Antibody replacements on a helical face of Trypanosoma Peroxin-14

The surface covered here was a largely helical face of Peroxin-14 from Trypanosoma, where aromatic and aliphatic side chains lie among basic and polar ones. The binder was an antibody Fv. All structures and outcomes were computed, so each change in binding is a prediction rather than a measurement.

Target: GAMAWPEESEKRKRVSSAVQFLHDSRVKITPAANKIQFLKSKGLTTEEVCEAFEKAGQTIPLDEIKKIMN

Starting Fv: VH: QVQLVESGGGLVKPGGSLRLSCAASGFTLGDAFMSWVRQAPGKGLEWVGRINPKALGGTTDYAAPVKGRFTFSRDDSKNTLYLQMSSLKTEDTALYYCTTPEFLFSEEADFFEYWGQGTLVTVSS VL: DIQMTQSPSSLSASVGDRVTITCRASQSIGSDLNWYQQKPGKAPKFLIYAASSLAGGVPSRFRGSGSGTDFTLTISSLQPEDFATYYCQQDDGSSSTFGQGTKVEIK

Modelled complex:
Amino acid sequence: GAMAWPEESEKRKRVSSAVQFLHDSRVKITPAANKIQFLKSKGLTTEEVCEAFEKAGQTIPLDEIKKIMN
Amino acid sequence: QVQLVESGGGLVKPGGSLRLSCAASGFTLGDAFMSWVRQAPGKGLEWVGRINPKALGGTTDYAAPVKGRFTFSRDDSKNTLYLQMSSLKTEDTALYYCTTPEFLFSEEADFFEYWGQGTLVTVSS
Amino acid sequence: DIQMTQSPSSLSASVGDRVTITCRASQSIGSDLNWYQQKPGKAPKFLIYAASSLAGGVPSRFRGSGSGTDFTLTISSLQPEDFATYYCQQDDGSSSTFGQGTKVEIK
Repeated sequence: GAMAWPEESEKRKRVSSAVQFLHDSRVKITPAANKIQFLKSKGLTTEEVCEAFEKAGQTIPLDEIKKIMN
Repeated sequence: QVQLVESGGGLVKPGGSLRLSCAASGFTLGDAFMSWVRQAPGKGLEWVGRINPKALGGTTDYAAPVKGRFTFSRDDSKNTLYLQMSSLKTEDTALYYCTTPEFLFSEEADFFEYWGQGTLVTVSS
Repeated sequence: DIQMTQSPSSLSASVGDRVTITCRASQSIGSDLNWYQQKPGKAPKFLIYAASSLAGGVPSRFRGSGSGTDFTLTISSLQPEDFATYYCQQDDGSSSTFGQGTKVEIK
């Protein structure tokens, strides 16, 4: 039921907001490293950042994401 | 809870200088995209420029009519964005707004954009 | 520079009417188009981004559509509070241009 997934609901909202951020025209022209750092500052996990870029259709190497998130 | 308050407008002669302020509350200005938009009396909206968050390099872009004459800067200790204007022309007469988008990472994952009420700059002989 | 041309410049409509405003770009801008509403004496209100996405708090009677060079803002059932001037804005991330505005008057 709905009560079984509060953390998953919050993850979905974080990822959805990140996808909206990545699609913003002002953000699209920003270097990938800066985008990743911004999403880290908003509390996204490495998994959530990876999912957001994937859903936004933007290919970023996983090791580049991991380097900045760590 | 997000609020933007512009100030520093006034009457200035052509060739003069003026610094506008955009005081922010409810968020950290250095973490935000910020823009200036102006509107001449009785006219439409005109984009002046933007400054990117510090985490995204803090870079700036200016509209062609103001490039080289207008400069954006931030003072993090005052949570304030500045617009330094020089070599002012009569066509710079306008109400100047600062704006910021907000990407909500909460239940209401909606995109908002907040605007101040503007500060009037009149450039006249 | 990219020029944005709105039509009509003004229109009159009755409460309940479907209202359509168009915005044309001088070259393709993909979906990098926003819409704003401005009432007299007030700051502009953000309505639509990325051509068709509703901004937060915007009523569902507002709809944006289009891509490339031709864009449309539709109000499906005009309300008294929709009396305003509407602006489109191209924003490619490094520069931006507004259309000249469309004034919507309630009969």

Binder residues carry H: or L: for the heavy or light chain, and target residues have no prefix. Numbering is sequential along each chain. The starting design could not be placed reliably on the target.

The first design combined H:D31R in CDR-H1 with L:G93Y in CDR-L3 and was predicted to impair binding. It reversed a charge and put a ring in place of glycine, but without a dependable pose the loss could not be traced to contacts. The start remained the best design so far.

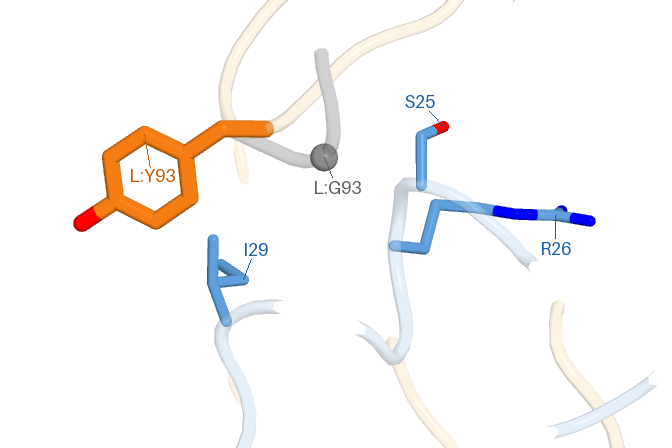
L:G93Y near S25, R26 and I29, with the old side chain gray, the new one orange and target residues blue. Only one of the repeated predictions is pictured each time, with dashes for its possible hydrogen bonds; a bond that most other predictions lack is treated as absent in the text.

H:G57S, H:E107D, L:D32N and L:G93S together were expected to hurt. These modest polar changes, spread over four loops, left the binding mode unresolved and were dropped.

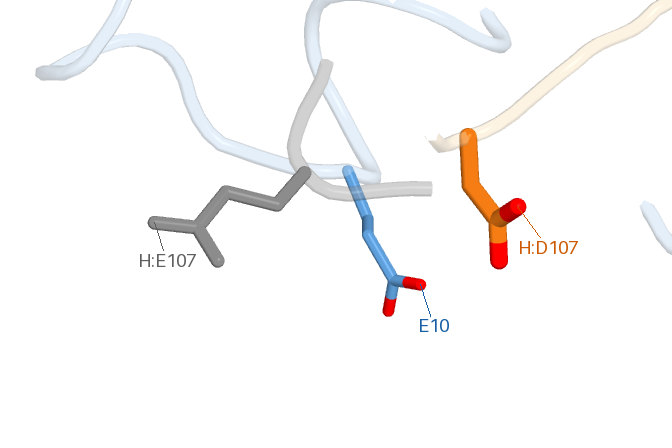
H:E107D with target E10.

Pairing H:A109S with H:D110E in CDR-H3 was predicted to be neutral. An added hydroxyl and a longer acid did not settle the pose, and neither was kept.

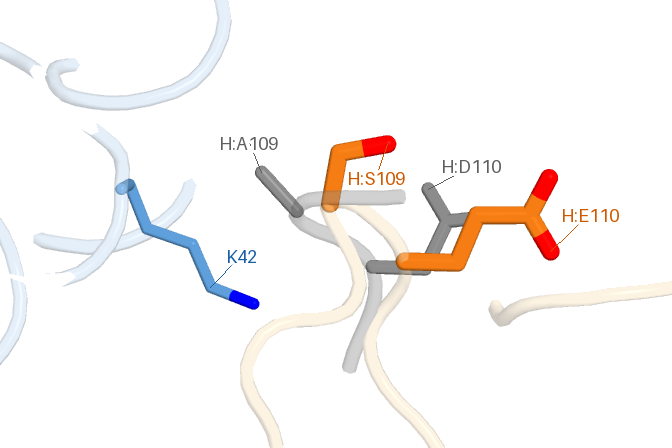
H:A109S and H:D110E with target K42.

H:P101G, H:F111G, L:Y49F and L:D92P made little predicted difference. The glycines could loosen CDR-H3 and the proline stiffen CDR-L3, but no reliable interface emerged, and the start was retained.

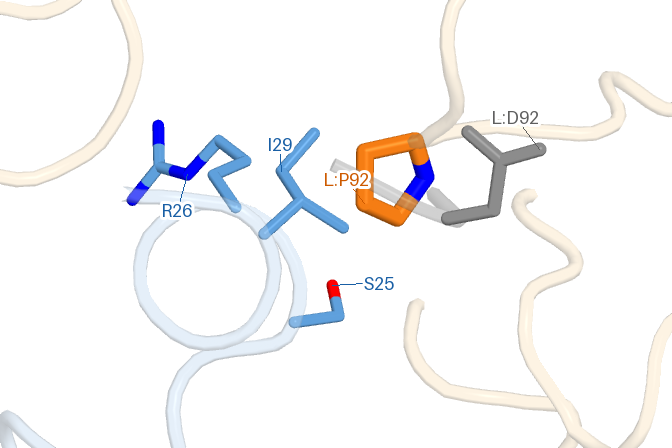
L:D92P with target S25, R26 and I29.

L:S94N alone was also predicted to be neutral. This exchange of small polar residues in CDR-L3 left the placement uncertain and was not adopted.

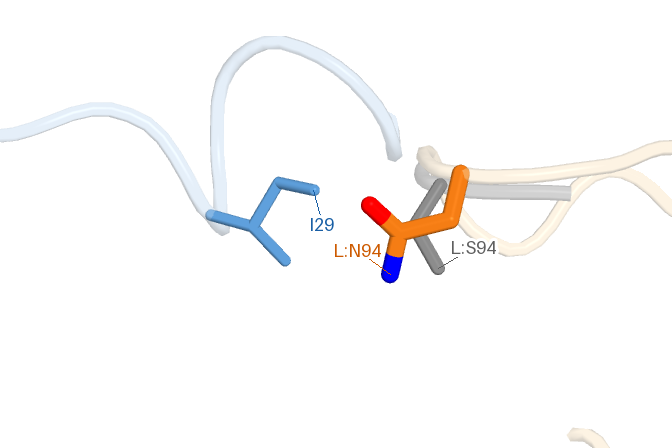
L:S94N with target I29.

The combination of H:F33Q, H:F103M, H:L104F and H:A109P was expected neither to help nor to hurt. It did yield a pose: H:M103 lay against F21 and V27 with a backbone hydrogen bond to N34, H:F104 met F38, H:P109 met S41, and H:Q33 grazed R26 and I29. Those largely hydrophobic contacts brought no clear predicted gain, so the start stayed in place.

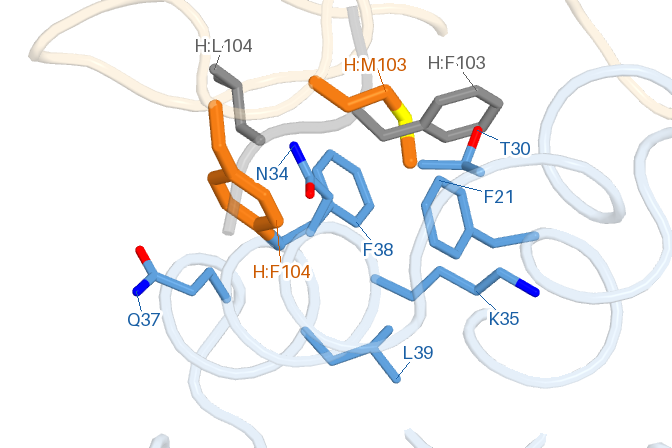
H:F103M and H:L104F with target residues including F21, N34 and F38.

H:F103L with the framework replacement L:Y49N left predicted binding about the same. Two aromatic rings were removed, no trustworthy pose appeared, and the pair was set aside.

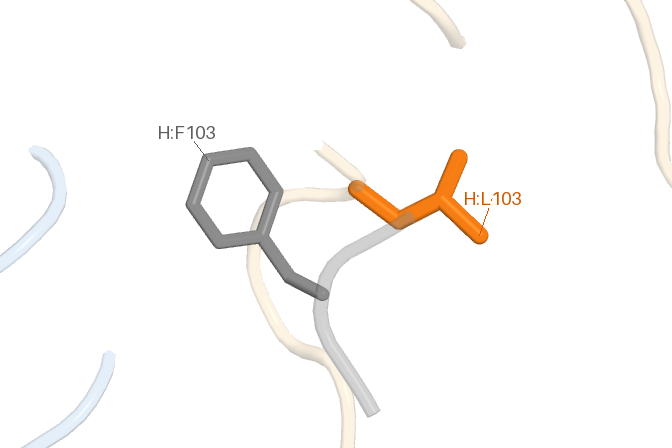
H:F103L, with no target residue near enough to draw.

H:A55L in CDR-H2 and H:E107G in CDR-H3 were predicted to improve binding. The Fv now had a defined position, with H:L55 against F38 and its backbone hydrogen-bonded to N34, while the backbone of H:G107 bonded to K13. Leucine plausibly covered the exposed ring better than alanine could, and glycine may have let the loop approach the helix, though their contributions could not be separated. This became the best design so far.

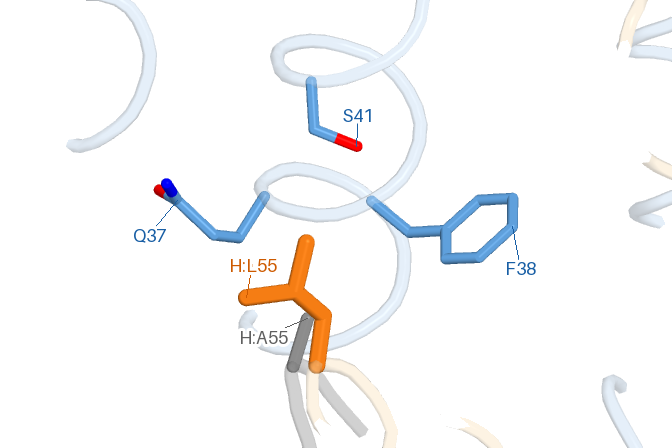
H:A55L with target Q37, F38 and S41.

On that background, H:L56V with H:F105Y was predicted to destabilize the complex. H:L56 had rested on F21, T30, N34 and F38, and H:F105 had nestled among S17, A18, F21, F38, L39 and K42. The variant lost its reliable pose. Valine may have been too short, or the tyrosine hydroxyl unwelcome in a mostly nonpolar site; both were discarded.

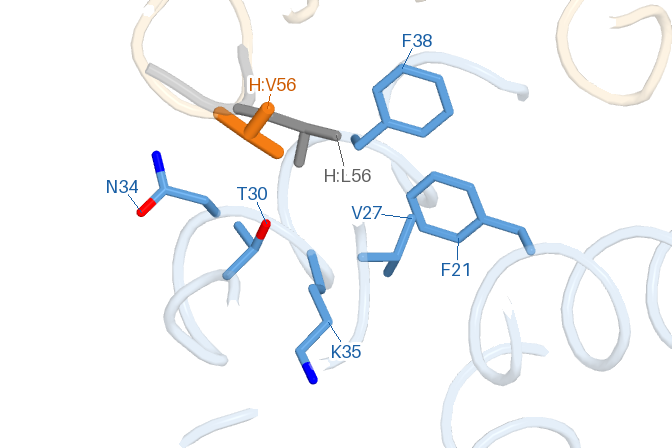
H:L56V on the earlier pose, with target residues including F21, T30, N34 and F38.

H:P101E, H:E108R, H:E113S and L:A50Y were predicted to be strongly beneficial. Proline at H:101 had only brushed R26, whereas glutamate formed a salt bridge with it. In CDR-L2, where alanine had made no lasting contact, H:E101 was joined at the interface by L:Y50, which lay on Q20 and hydrogen-bonded to D24. Neither H:108 nor H:113 engaged the target steadily, before or after.

Elsewhere, H:E102 gained a salt bridge with K42, and L:D32 bonded to S25 while coming close to the like-charged D24. The H:F33 contact with V27 and the L:D91 backbone bond to S25 disappeared. Charge pairing and the tyrosine's reach were plausible sources of the gain, but no replacement was tested alone. All four passed into the new best design so far.

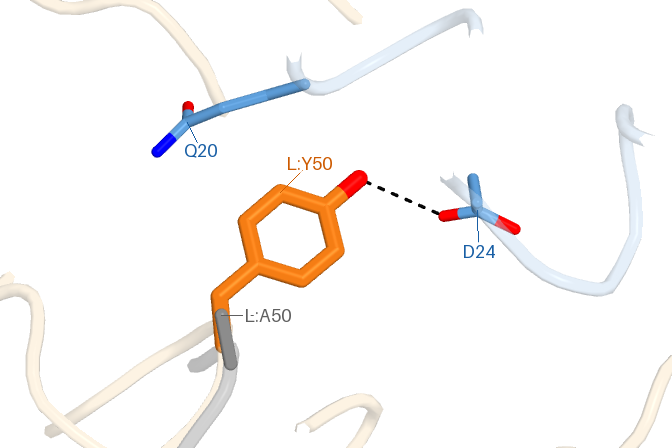
L:A50Y with target Q20 and D24.

H:F33D with H:G107K was expected to hurt badly. Aspartate traded the phenylalanine's packing on R26 for a salt bridge, while lysine lost the glycine's backbone bonds to E10 and K13 and only skimmed Q20. The Fv adopted a different pose, so the new ion pair apparently could not make up for the disruption. Neither was kept.

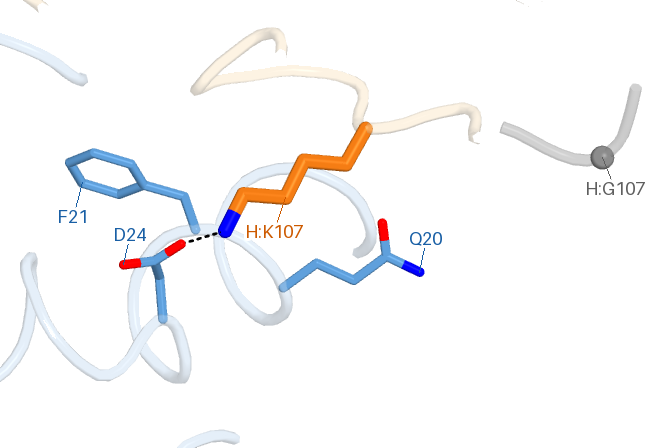
H:G107K with target Q20, F21 and D24.

A large predicted loss of binding followed H:L56K, H:F105L, H:D110R and L:Y50S. The set put a charge on the leucine facing F21 and F38, shrank the phenylalanine that now also reached L44, reversed the acid beside S17, and removed the ring on Q20. No dependable pose survived. With so many contacts altered, no single cause could be assigned, and the set was rejected.

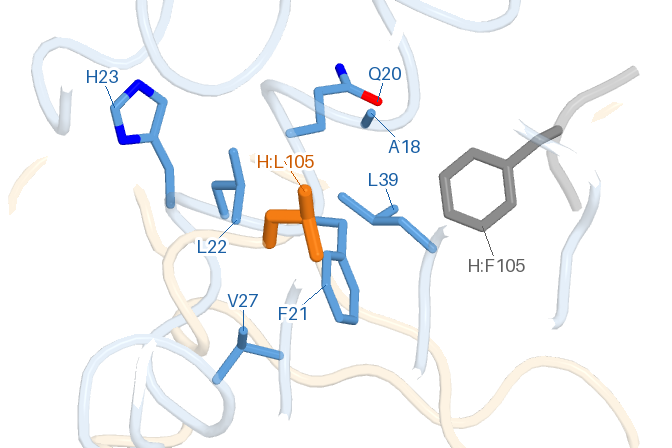
H:F105L on the earlier pose, with target residues including A18, F21 and L39.

By itself, H:D110H was predicted to be severely deleterious. Aspartate had sat against S17; histidine instead hydrogen-bonded to D24 in a shifted pose. H:L104 gained a backbone bond to S17, but the H:E102 bridge to K42 and the L:D32 bond to S25 were lost, as was the close approach of L:D32 to D24. A small acid probably suited this spot, near the basic K13, better than a bulkier ring. The aspartate stayed.

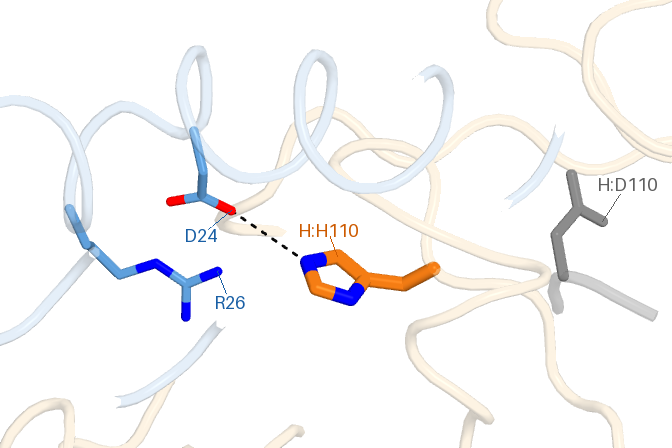
H:D110H with target D24 and R26.

H:F105Y with L:D92H was predicted to impair binding greatly. Tyrosine held none of the phenylalanine's contacts, and histidine lost the aspartate's faint touch on S25. As the pose shifted, H:F33 met F21 and H:L104 met S17 and K42, while L:D32 lost its bond to S25. Both designs with tyrosine at H:105 had now fared worse, suggesting that the site disfavored a hydroxyl, although each carried a second replacement. The pair was dropped.

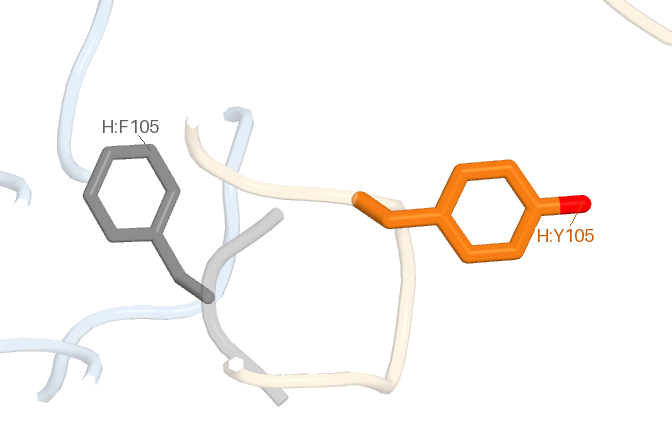
H:F105Y, with no target residue near enough to draw.

The single replacement L:S53R in CDR-L2 was expected to help. Serine had scarcely reached Q20, whereas the longer arginine hydrogen-bonded to it. Backbone bonds also appeared from H:L104 to S17 and from H:A109 to K13, so a better grip on Q20 may have helped seat CDR-H3 along the same helix. This became the best design so far.

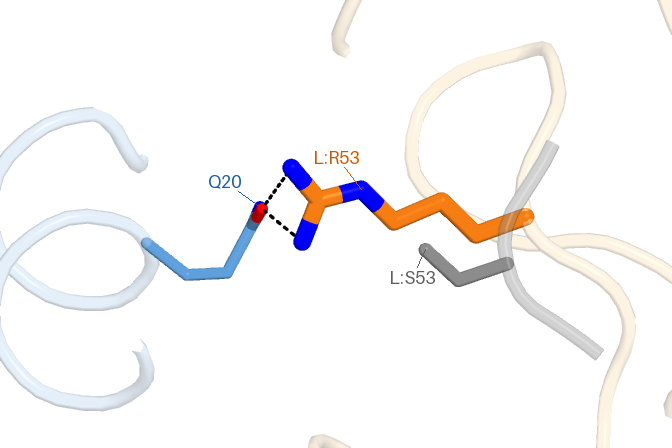
L:S53R with target Q20.

H:F112E with L:G93Y was predicted to destabilize the complex markedly. Glycine had lightly touched S25, R26 and I29, and tyrosine packed on I29 alone. L:D91 gained a salt bridge with R26, while H:A109 lost its bond to K13. H:112 had no steady target contact in either form, so the contacts hardly explained so large a loss; an acid there may have disturbed packing at the base of CDR-H3. Neither replacement was kept.

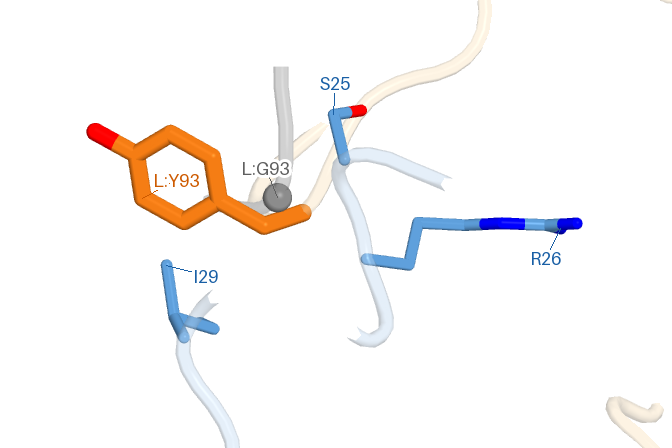
L:G93Y with target S25, R26 and I29.

The best design overall was therefore the one that added L:S53R to H:A55L, H:E107G, H:P101E, H:E108R, H:E113S and L:A50Y. It had a confidently modelled interface and was predicted to bind far better than the start.

Final Fv: VH: QVQLVESGGGLVKPGGSLRLSCAASGFTLGDAFMSWVRQAPGKGLEWVGRINPKLLGGTTDYAAPVKGRFTFSRDDSKNTLYLQMSSLKTEDTALYYCTTEEFLFSGRADFFSYWGQGTLVTVSS VL: DIQMTQSPSSLSASVGDRVTITCRASQSIGSDLNWYQQKPGKAPKFLIYYASRLAGGVPSRFRGSGSGTDFTLTISSLQPEDFATYYCQQDDGSSSTFGQGTKVEIK

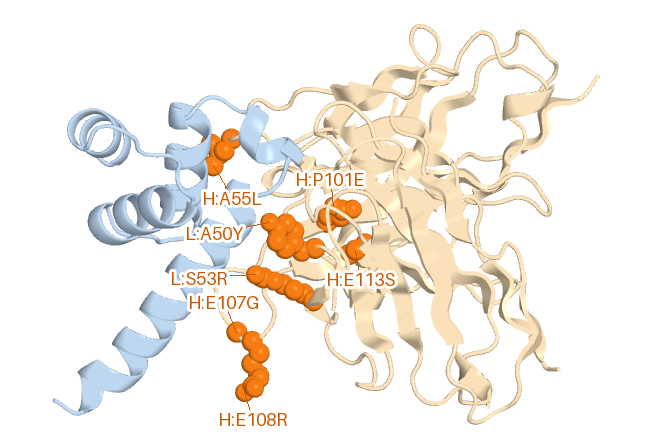
The whole final complex, with the target pale blue, the binder pale orange and side chains that differ from the start as orange spheres.

For this target, the predictions favored a hydrophobic center with well-matched polar contacts around it. At the center were phenylalanine at H:105, among A18, F21, F38, L39 and L44, and leucines at H:55 and H:56 over F38, supported by H:P53 and by H:F103 on F21. Around it, they favored glutamate at H:101 for R26, with H:F33 packed alongside; glycine at H:107; and aspartate at H:110, which ultimately paired with K13 and hydrogen-bonded to S17. Q20 was best served by an aromatic ring at L:50 and a long hydrogen-bond donor at L:53. Only the preferences at H:110 and L:53 rested on single replacements.

The predictions disfavored histidine at H:110 and, in combinations, tyrosine or leucine at H:105, valine or lysine at H:56, lysine at H:107, acids at H:33 or H:112, and tyrosine at L:93. An added salt bridge or hydrogen bond was not enough when established contacts were lost along with it.